Side-chain swaps in a minibinder against an SMI1/KNR4 family protein

A loop tryptophan marks this site, with leucines, acidic residues and a glycine-rich loop around it. The target is an SMI1/KNR4 family protein from Streptosporangiaceae, possibly a single domain of it. Every structure and binding outcome here is computed, and none is measured.

Target sequence: MLERIRQLVLDIEAADNDFVFLPPMSEEEVGEVEEQIGVRLPEEYRTFITSVTRGEEDTGYEPLWSPADGLLLLAEGQDQPGAPFPFSPQQAADLVKRVRAGESRAIEGPCDGALPIYGGSAGEGFACLVLSGPLQGTVWSYWDLGWTPEFDAETGQIETFFEFAERVLREYLD

Starting binder, 66 residues: SSRRKEDLTPEEERQHDAFMALMAMLRKGGPGITAEDLREAQRIREEFPDNPFLGNVVRIVQDRAQ

Folding the sequences together gives this model.
Amino acid sequence: MLERIRQLVLDIEAADNDFVFLPPMSEEEVGEVEEQIGVRLPEEYRTFITSVTRGEEDTGYEPLWSPADGLLLLAEGQDQPGAPFPFSPQQAADLVKRVRAGESRAIEGPCDGALPIYGGSAGEGFACLVLSGPLQGTVWSYWDLGWTPEFDAETGQIETFFEFAERVLREYLD
Amino acid sequence: SSRRKEDLTPEEERQHDAFMALMAMLRKGGPGITAEDLREAQRIREEFPDNPFLGNVVRIVQDRAQ
């Protein structure tokens, strides 16, 4: 899966000079981020930012944010990436079920236990990576200050970072 | 969501541009945020009073400045 994602990044750069993917982070640079936020980054994301790219320079509409940029979107003293993510697996499954049934209601709350990684589309929100707990490594939208899971429409499974990244990067090329 | 400008409505495009302006302020760091930046951030809040996301980002800019 990582190699498919690497190839998508290369293909986007080859196809569109407006996209600039920044160099990968060193292990030391990632360690500094992890020390700052007080939690280890989920393995798929950590592998991506150390092997492929730390993120995009701000040349696209919905960039993959580097950790440095994503942290800028968190309100100090309110949004705590090291705090527990507010949903249990059962609450997450219930939210997916409700969204699939046409109930498009986000659950309001602070951006706790997560890192912004993608988006800013239409100035209404971004996608976040859950940093800890049983939902660690899943991707959620944080939209109008409320949470909605990112999930596979056929299976109802909430996407991991690699699944999310492959989908959004592939959508750009299509 | 769309990755291209042409797929946005005019209102979405204005909100996107406002968000990117706020990100540019945040990237300066707290000491680099000027009084002009703070006036523009406040103007963005007033332009989009029904957008709680942009309002929150404006608050982050203001808090980061002092």

The binder meets the target through its N-terminal loop, helix 1 and helix 3. Swaps always refer to the binder, and each variant is compared with the parent sequence, the best design at that point.

With p.Arg27Glu in helix 1, predicted affinity falls. The arginine forms salt bridges with target Asp58 and Asp69 and rests against Leu72. Glutamate keeps the leucine contact, but loses the bridges and puts a negative charge near Asp69. Attraction has probably turned into repulsion.

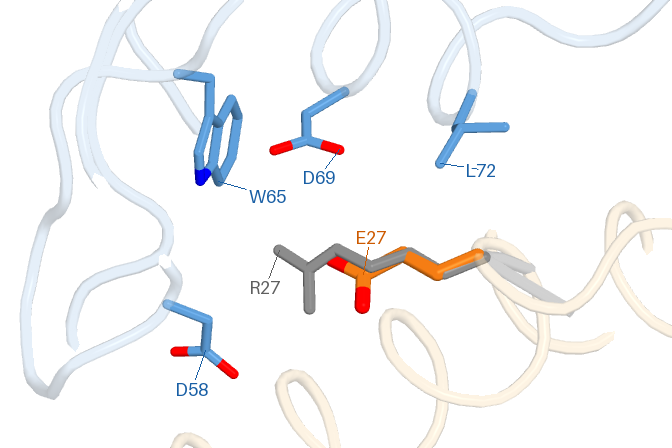
The p.Arg27Glu swap, with the old side chain gray, the new one orange, and target Asp58, Trp65, Asp69 and Leu72 blue. Each close-up shows one of several predicted models, with close polar atoms joined by dashes; the description keeps to bonds found in a majority of the models.

The helix 1 swap p.Phe19Tyr leaves predicted affinity about the same. Phenylalanine lies against target Trp65, Leu73 and Gly120, whereas tyrosine touches Trp65 and Gly123 and hydrogen-bonds to the Gly119 backbone. The new bond may offset the lost packing. The parent sequence stays.

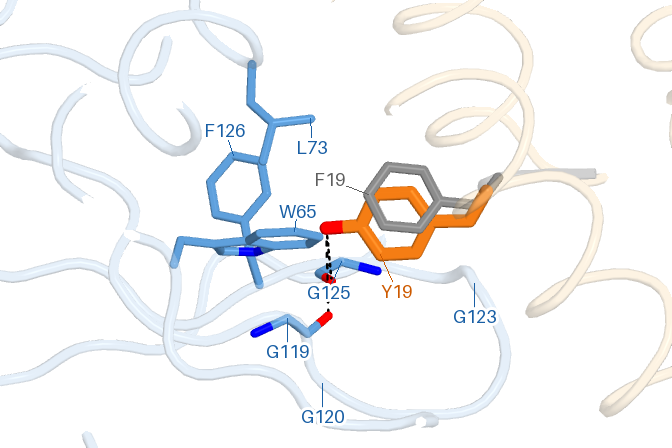
The p.Phe19Tyr swap beside target Trp65, Leu73 and Gly119.

Variant p.Ile60Val, in helix 3, is predicted to bind more weakly. Isoleucine contacts target Ala75, and valine contacts Leu73 and Leu74 as well, so local packing does not explain the loss. Farther away, binder Arg3 and Arg4 lose their salt bridges to target Glu56 and Asp16, which may contribute.

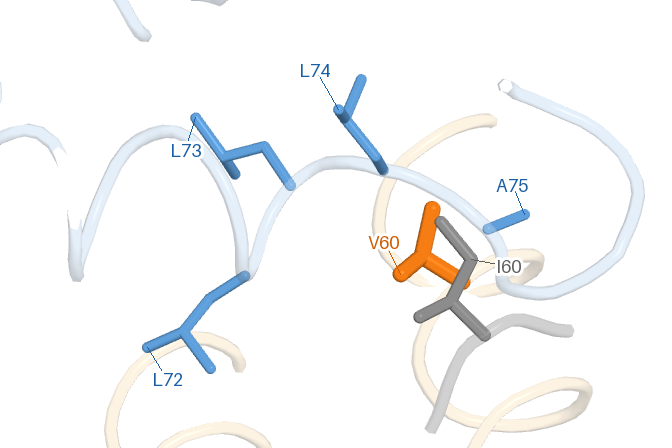
The p.Ile60Val swap against target Leu72, Leu73, Leu74 and Ala75.

For p.Glu13Asp/p.Met20Lys/p.Arg64Lys, predicted affinity rises. In helix 1, Met20 lies against target Asp58 and Trp65; lysine gives up the tryptophan but forms a salt bridge with Asp58 and a hydrogen bond to the Gly60 backbone. Binder position 13 goes from grazing target Tyr61 to no lasting contact. In helix 3, Lys64 only brushes target Leu72, losing arginine's salt bridge to Glu76 and its bonds to the Leu72 and Leu74 backbone. Binder His16 also gains a bond to the target Tyr61 backbone.

A positive charge beside target Asp58 is a plausible source of the gain, though this variant cannot separate the swaps. All three enter the parent sequence.

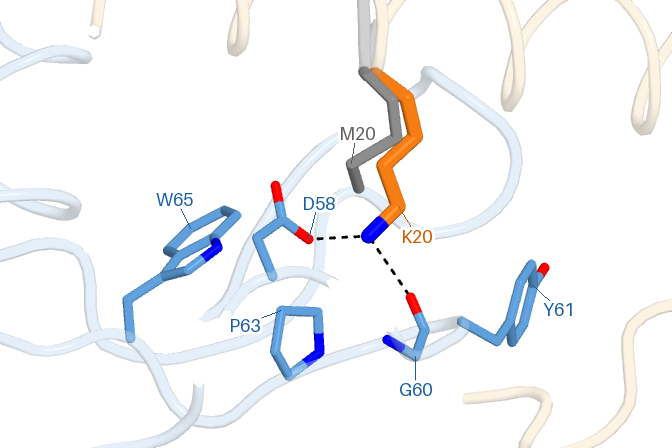
The p.Met20Lys swap near target Asp58, Gly60 and Trp65.

With p.Gln15Glu/p.Met23Phe/p.Ile60Gln, the modelled interaction gets much weaker. In helix 1, Gln15 hydrogen-bonds to target Glu124 and the Ala122 backbone, while glutamate, which lacks the amide donor, merely touches Ala122. Phe23 extends methionine's contact with target Leu73 to Trp65, Asp69 and Leu72. Gln60 exchanges packing against target Leu73 for a backbone hydrogen bond. The loss cannot be assigned to one swap from this variant alone.

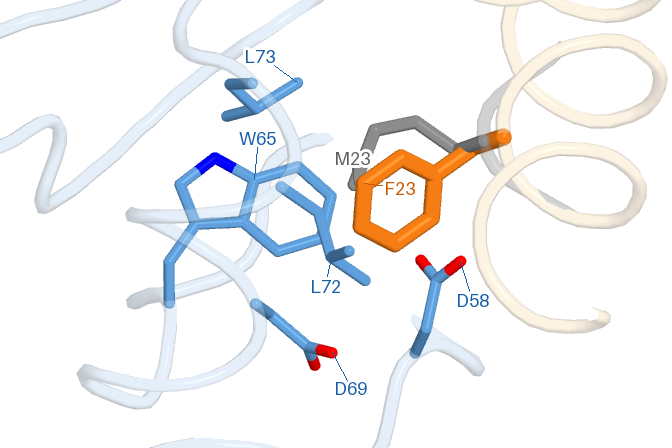
The p.Met23Phe swap among target Trp65, Asp69, Leu72 and Leu73.

The combination p.Phe19Asn/p.Lys20Tyr/p.Phe53Glu makes predicted affinity fall sharply. Asn19 touches target Ser121 in place of Trp65, Leu73 and Gly120. Tyr20 lies along target Asp58 to Gly60 without lysine's salt bridge. In helix 3, Glu53 bonds to the backbone of target Glu124 and Gly125 but loses the ring's contact with Phe126. The binder shifts on the target, plausibly because aromatic packing and a charge pair disappear together.

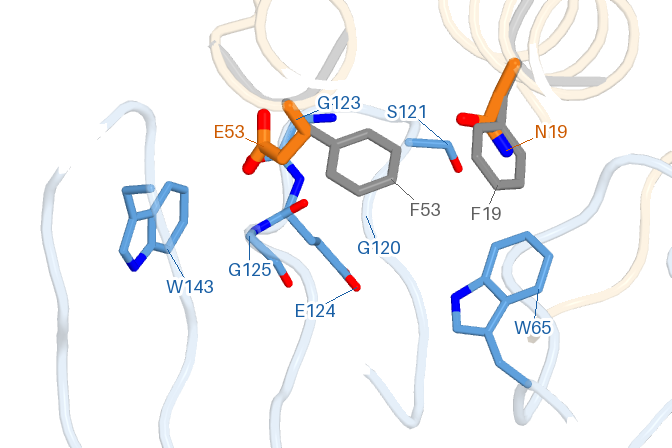
The p.Phe53Glu and p.Phe19Asn swaps near target Trp65, Ser121, Glu124 and Gly125, with the old binder laid onto the new pose.

Variant p.Glu12Ala/p.Leu54Ala/p.Asn56Tyr is predicted to bind far more weakly. Glu12 in helix 1 touches target Ala122, and Leu54 in helix 3 grazes target Gly123; neither alanine holds a contact. Tyr56 leaves asparagine's partner, target Leu145, to meet Phe126 and Tyr142 and hydrogen-bond to Asp79 and the Leu73 backbone. The binder moves, however, and its Gln15 loses its hydrogen bonds. The new contacts may come at the expense of the original fit.

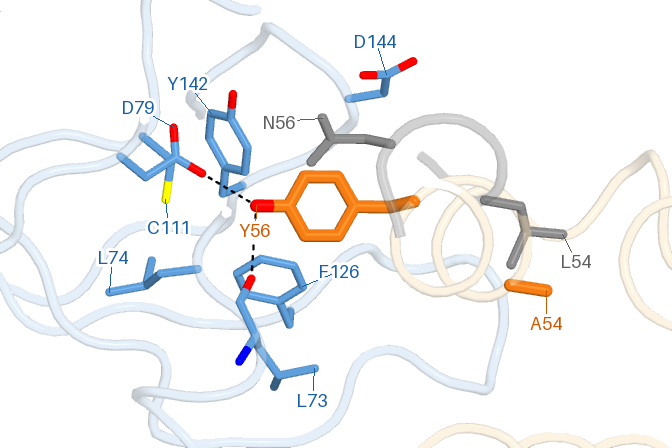
The p.Asn56Tyr and p.Leu54Ala swaps with target Leu73, Asp79, Phe126 and Tyr142.

After p.Arg4Trp/p.Lys5Val/p.Ile60Gly, predicted affinity decreases. In the N-terminal loop, Arg4 hardly reaches the target, while tryptophan spreads over a patch including target Glu62, Phe126 and Trp143. Val5 loosens lysine's contact with target Tyr61, and Gly60 loses the packing against target Leu73 and Ala75. Glycine also tends to destabilize helices, so these costs may outweigh whatever the tryptophan adds.

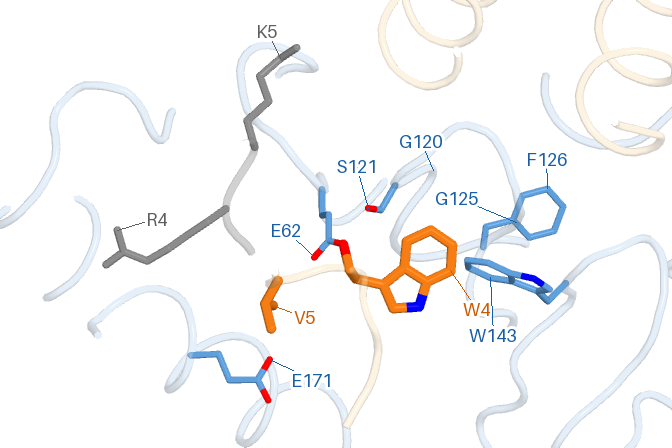
The p.Arg4Trp and p.Lys5Val swaps near target Glu62, Phe126 and Trp143, with the old binder laid onto the new pose.

With p.Leu8Phe/p.Leu54Tyr/p.Ile60Met, the modelled interaction gets weaker. Phe8 keeps the N-terminal loop against target Tyr61, Tyr54 settles on target Gly123, which leucine only grazes, and Met60 adds target Leu74 to isoleucine's partners. Yet the binder repositions, and its Glu12 contact and Gln15 hydrogen bond with target Ala122 are lost. The new side chains may not fit the original arrangement.

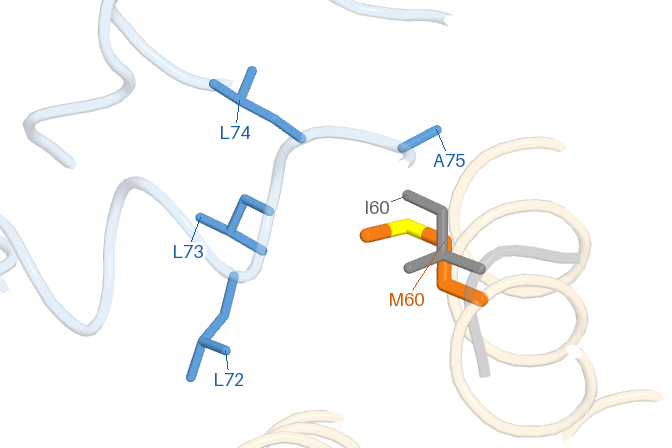
The p.Ile60Met swap beside target Leu73, Leu74 and Ala75.

The single swap p.Leu8Glu lowers predicted affinity. Like leucine, glutamate lies against target Tyr61, and it adds a hydrogen bond there. Meanwhile binder His16 loses its bond to the target Gly120 backbone and its packing with Ala122. Those losses, or the extra negative charge near an acidic surface, could account for the result.

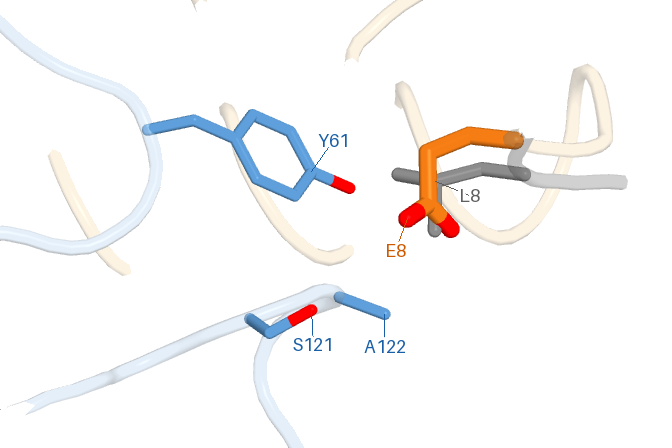
The p.Leu8Glu swap with target Tyr61, Ser121 and Ala122.

When p.Phe19Tyr is made in the current parent sequence, predicted affinity falls. The ring keeps target Trp65 and Leu73 and trades Gly120 for Gly123, this time without a bond to Gly119. Binder His16 also loses its bond to target Gly120. Taken with the earlier neutral result, this suggests that the hydroxyl is tolerated only when it finds a partner.

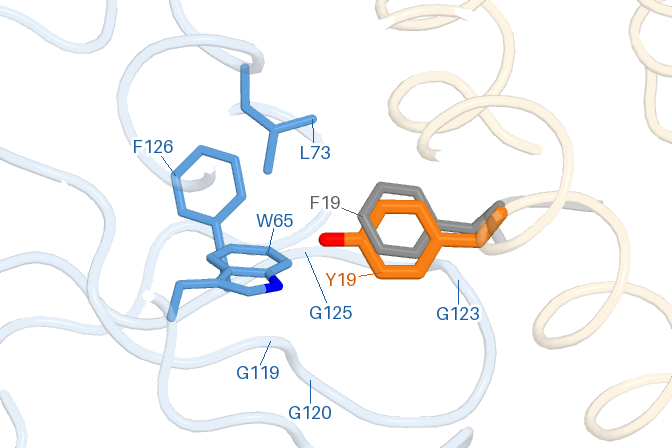
The p.Phe19Tyr swap among target Trp65, Leu73, Gly120 and Gly123.

Variant p.Met23Phe is predicted to bind more tightly. Where methionine touches only target Leu73, the ring also reaches Asp58, Trp65, Asp69 and Leu72. A broad, rigid side chain probably fills the space between the tryptophan and the leucines better, and the swap joins the parent sequence. The large loss with p.Gln15Glu/p.Met23Phe/p.Ile60Gln therefore points to the swaps at 15 and 60, alone or in combination with this one.

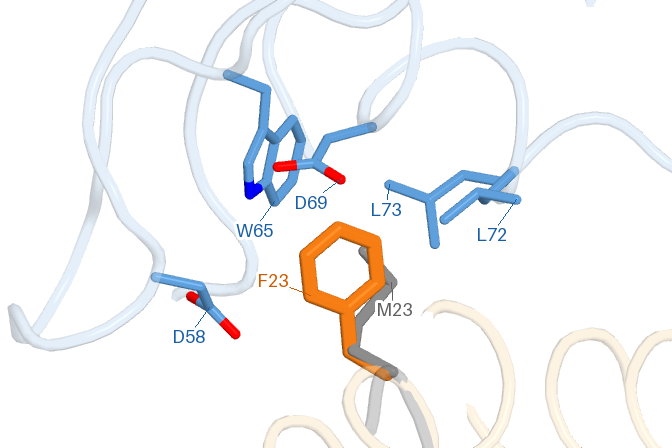
The p.Met23Phe swap with target Asp58, Trp65, Asp69, Leu72 and Leu73.

For p.Arg3Lys/p.Leu8Pro/p.Pro52Val, predicted affinity decreases steeply. Arg3 only skims the target, whereas lysine rests on the target's own Phe19. Pro8 retains the contact with target Tyr61. In helix 3, Val52 keeps target Asp144 but loses proline's contact with Leu145. The binder shifts, and its Gln15 and His16 lose hydrogen bonds to the target backbone. Adding one proline and removing another may alter the binder's shape, but no swap is isolated.

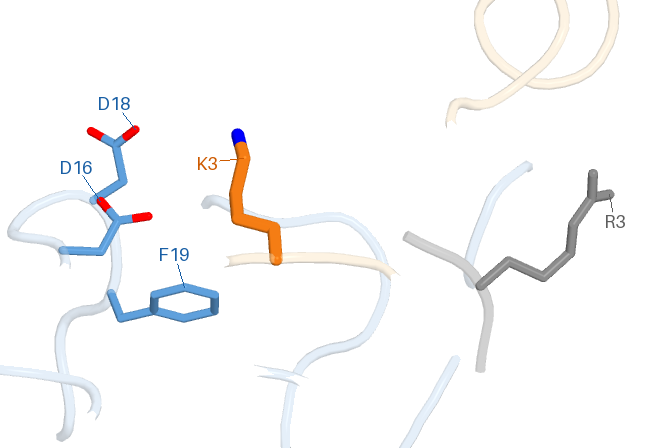
The p.Arg3Lys swap near target Asp16, Asp18 and Phe19, with the old binder laid onto the new pose.

With p.Lys5Met/p.Gln15Met/p.Leu26Ala, the binder is predicted to bind much more weakly. Met5 preserves the contact with target Tyr61. Met15 cannot make glutamine's hydrogen bond to the target Ala122 backbone, and Ala26 scarcely reaches target Leu72, which leucine covers. Helix 1 thus loses both a polar and a hydrophobic contact, and either could matter.

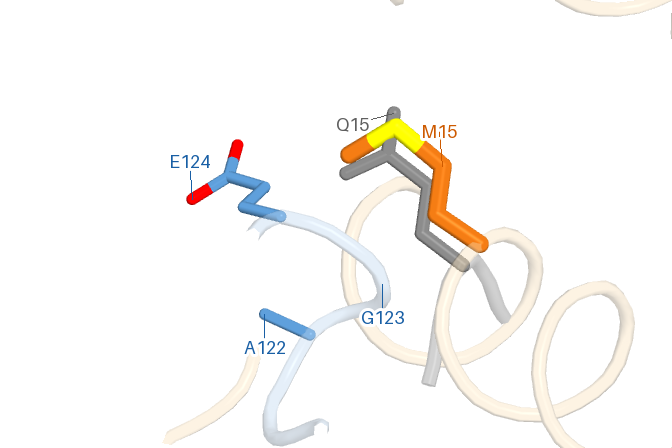
The p.Gln15Met swap beside target Ala122, Gly123 and Glu124.

At the N-terminus, p.Ser1Asn leaves the modelled interaction essentially unchanged. Serine grazes target Trp143, and asparagine makes similarly faint contact with Glu62, Tyr118, Trp143 and Glu150. The position appears to contribute little, and the swap is not kept.

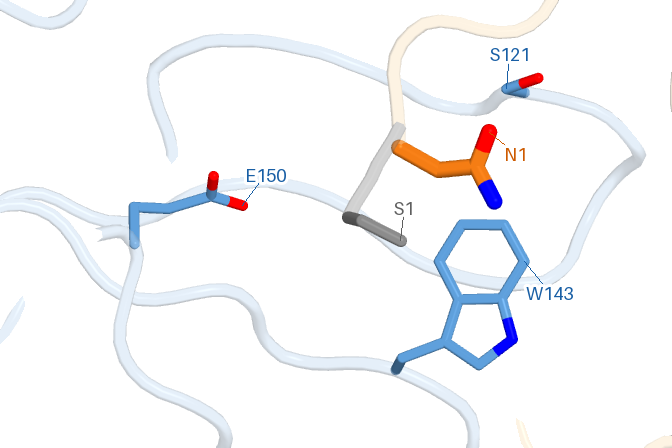
The p.Ser1Asn swap near target Ser121, Trp143 and Glu150.

After p.Lys20Phe, predicted affinity decreases. The ring lies against target Gly60, Pro63 and Trp65, but cannot replace lysine's salt bridge to Asp58 or its bond to the Gly60 backbone. Binder His16, Leu54 and Ile60 each lose a contact too. This position seems better served by a charged hydrogen-bond donor than by more hydrophobic surface.

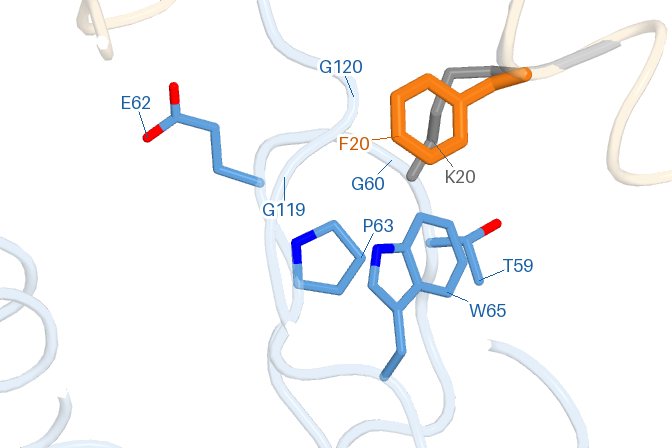
The p.Lys20Phe swap against target Gly60, Pro63 and Trp65.

The best design overall carries p.Glu13Asp/p.Met20Lys/p.Met23Phe/p.Arg64Lys. It is predicted to bind more tightly than the starting binder, and its interface is modelled with confidence.

Final binder: SSRRKEDLTPEEDRQHDAFKALFAMLRKGGPGITAEDLREAQRIREEFPDNPFLGNVVRIVQDKAQ

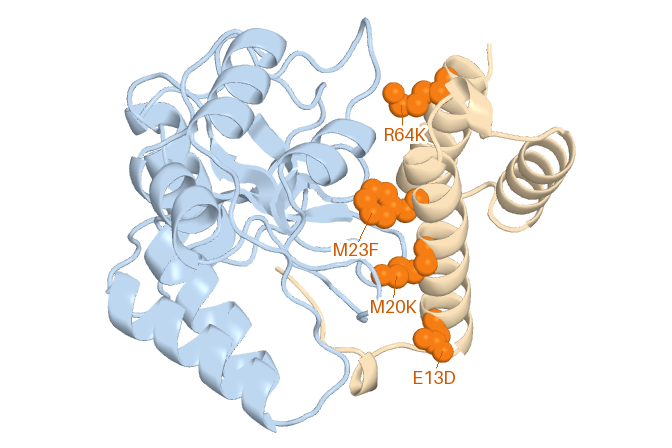
The whole final complex, with the target pale blue, the binder pale orange and the side chains that differ from the start as orange spheres.

The predictions favor a hydrophobic face on helix 1, with binder Phe19, Phe23 and Leu26 covering target Trp65, Leu72 and Leu73. Beside it they favor positive charges, with binder Lys20 and Arg27 both pairing with target Asp58 in the final model. Single swaps support the choices at 19, 20, 23 and 27, as well as Leu8 against target Tyr61 and Ile60 against target Leu73 and Ala75.

Along the target's glycine-rich loop, the models favor hydrogen bonds to the backbone from binder Gln15 and His16. Binder Phe53 lies over target Gly123 to Phe126, and binder Pro52 meets target Asp144 and Leu145. The case for these residues is less direct, since it rests on contacts and combined swaps.

The predictions disfavor glutamate at binder position 8 or 27, an aromatic ring at 20 and the replacements tried at 60, and they show no benefit from a hydroxyl at 19. They also argue against gaining contacts at the price of moving the binder, since every variant with a shifted pose has lower predicted affinity.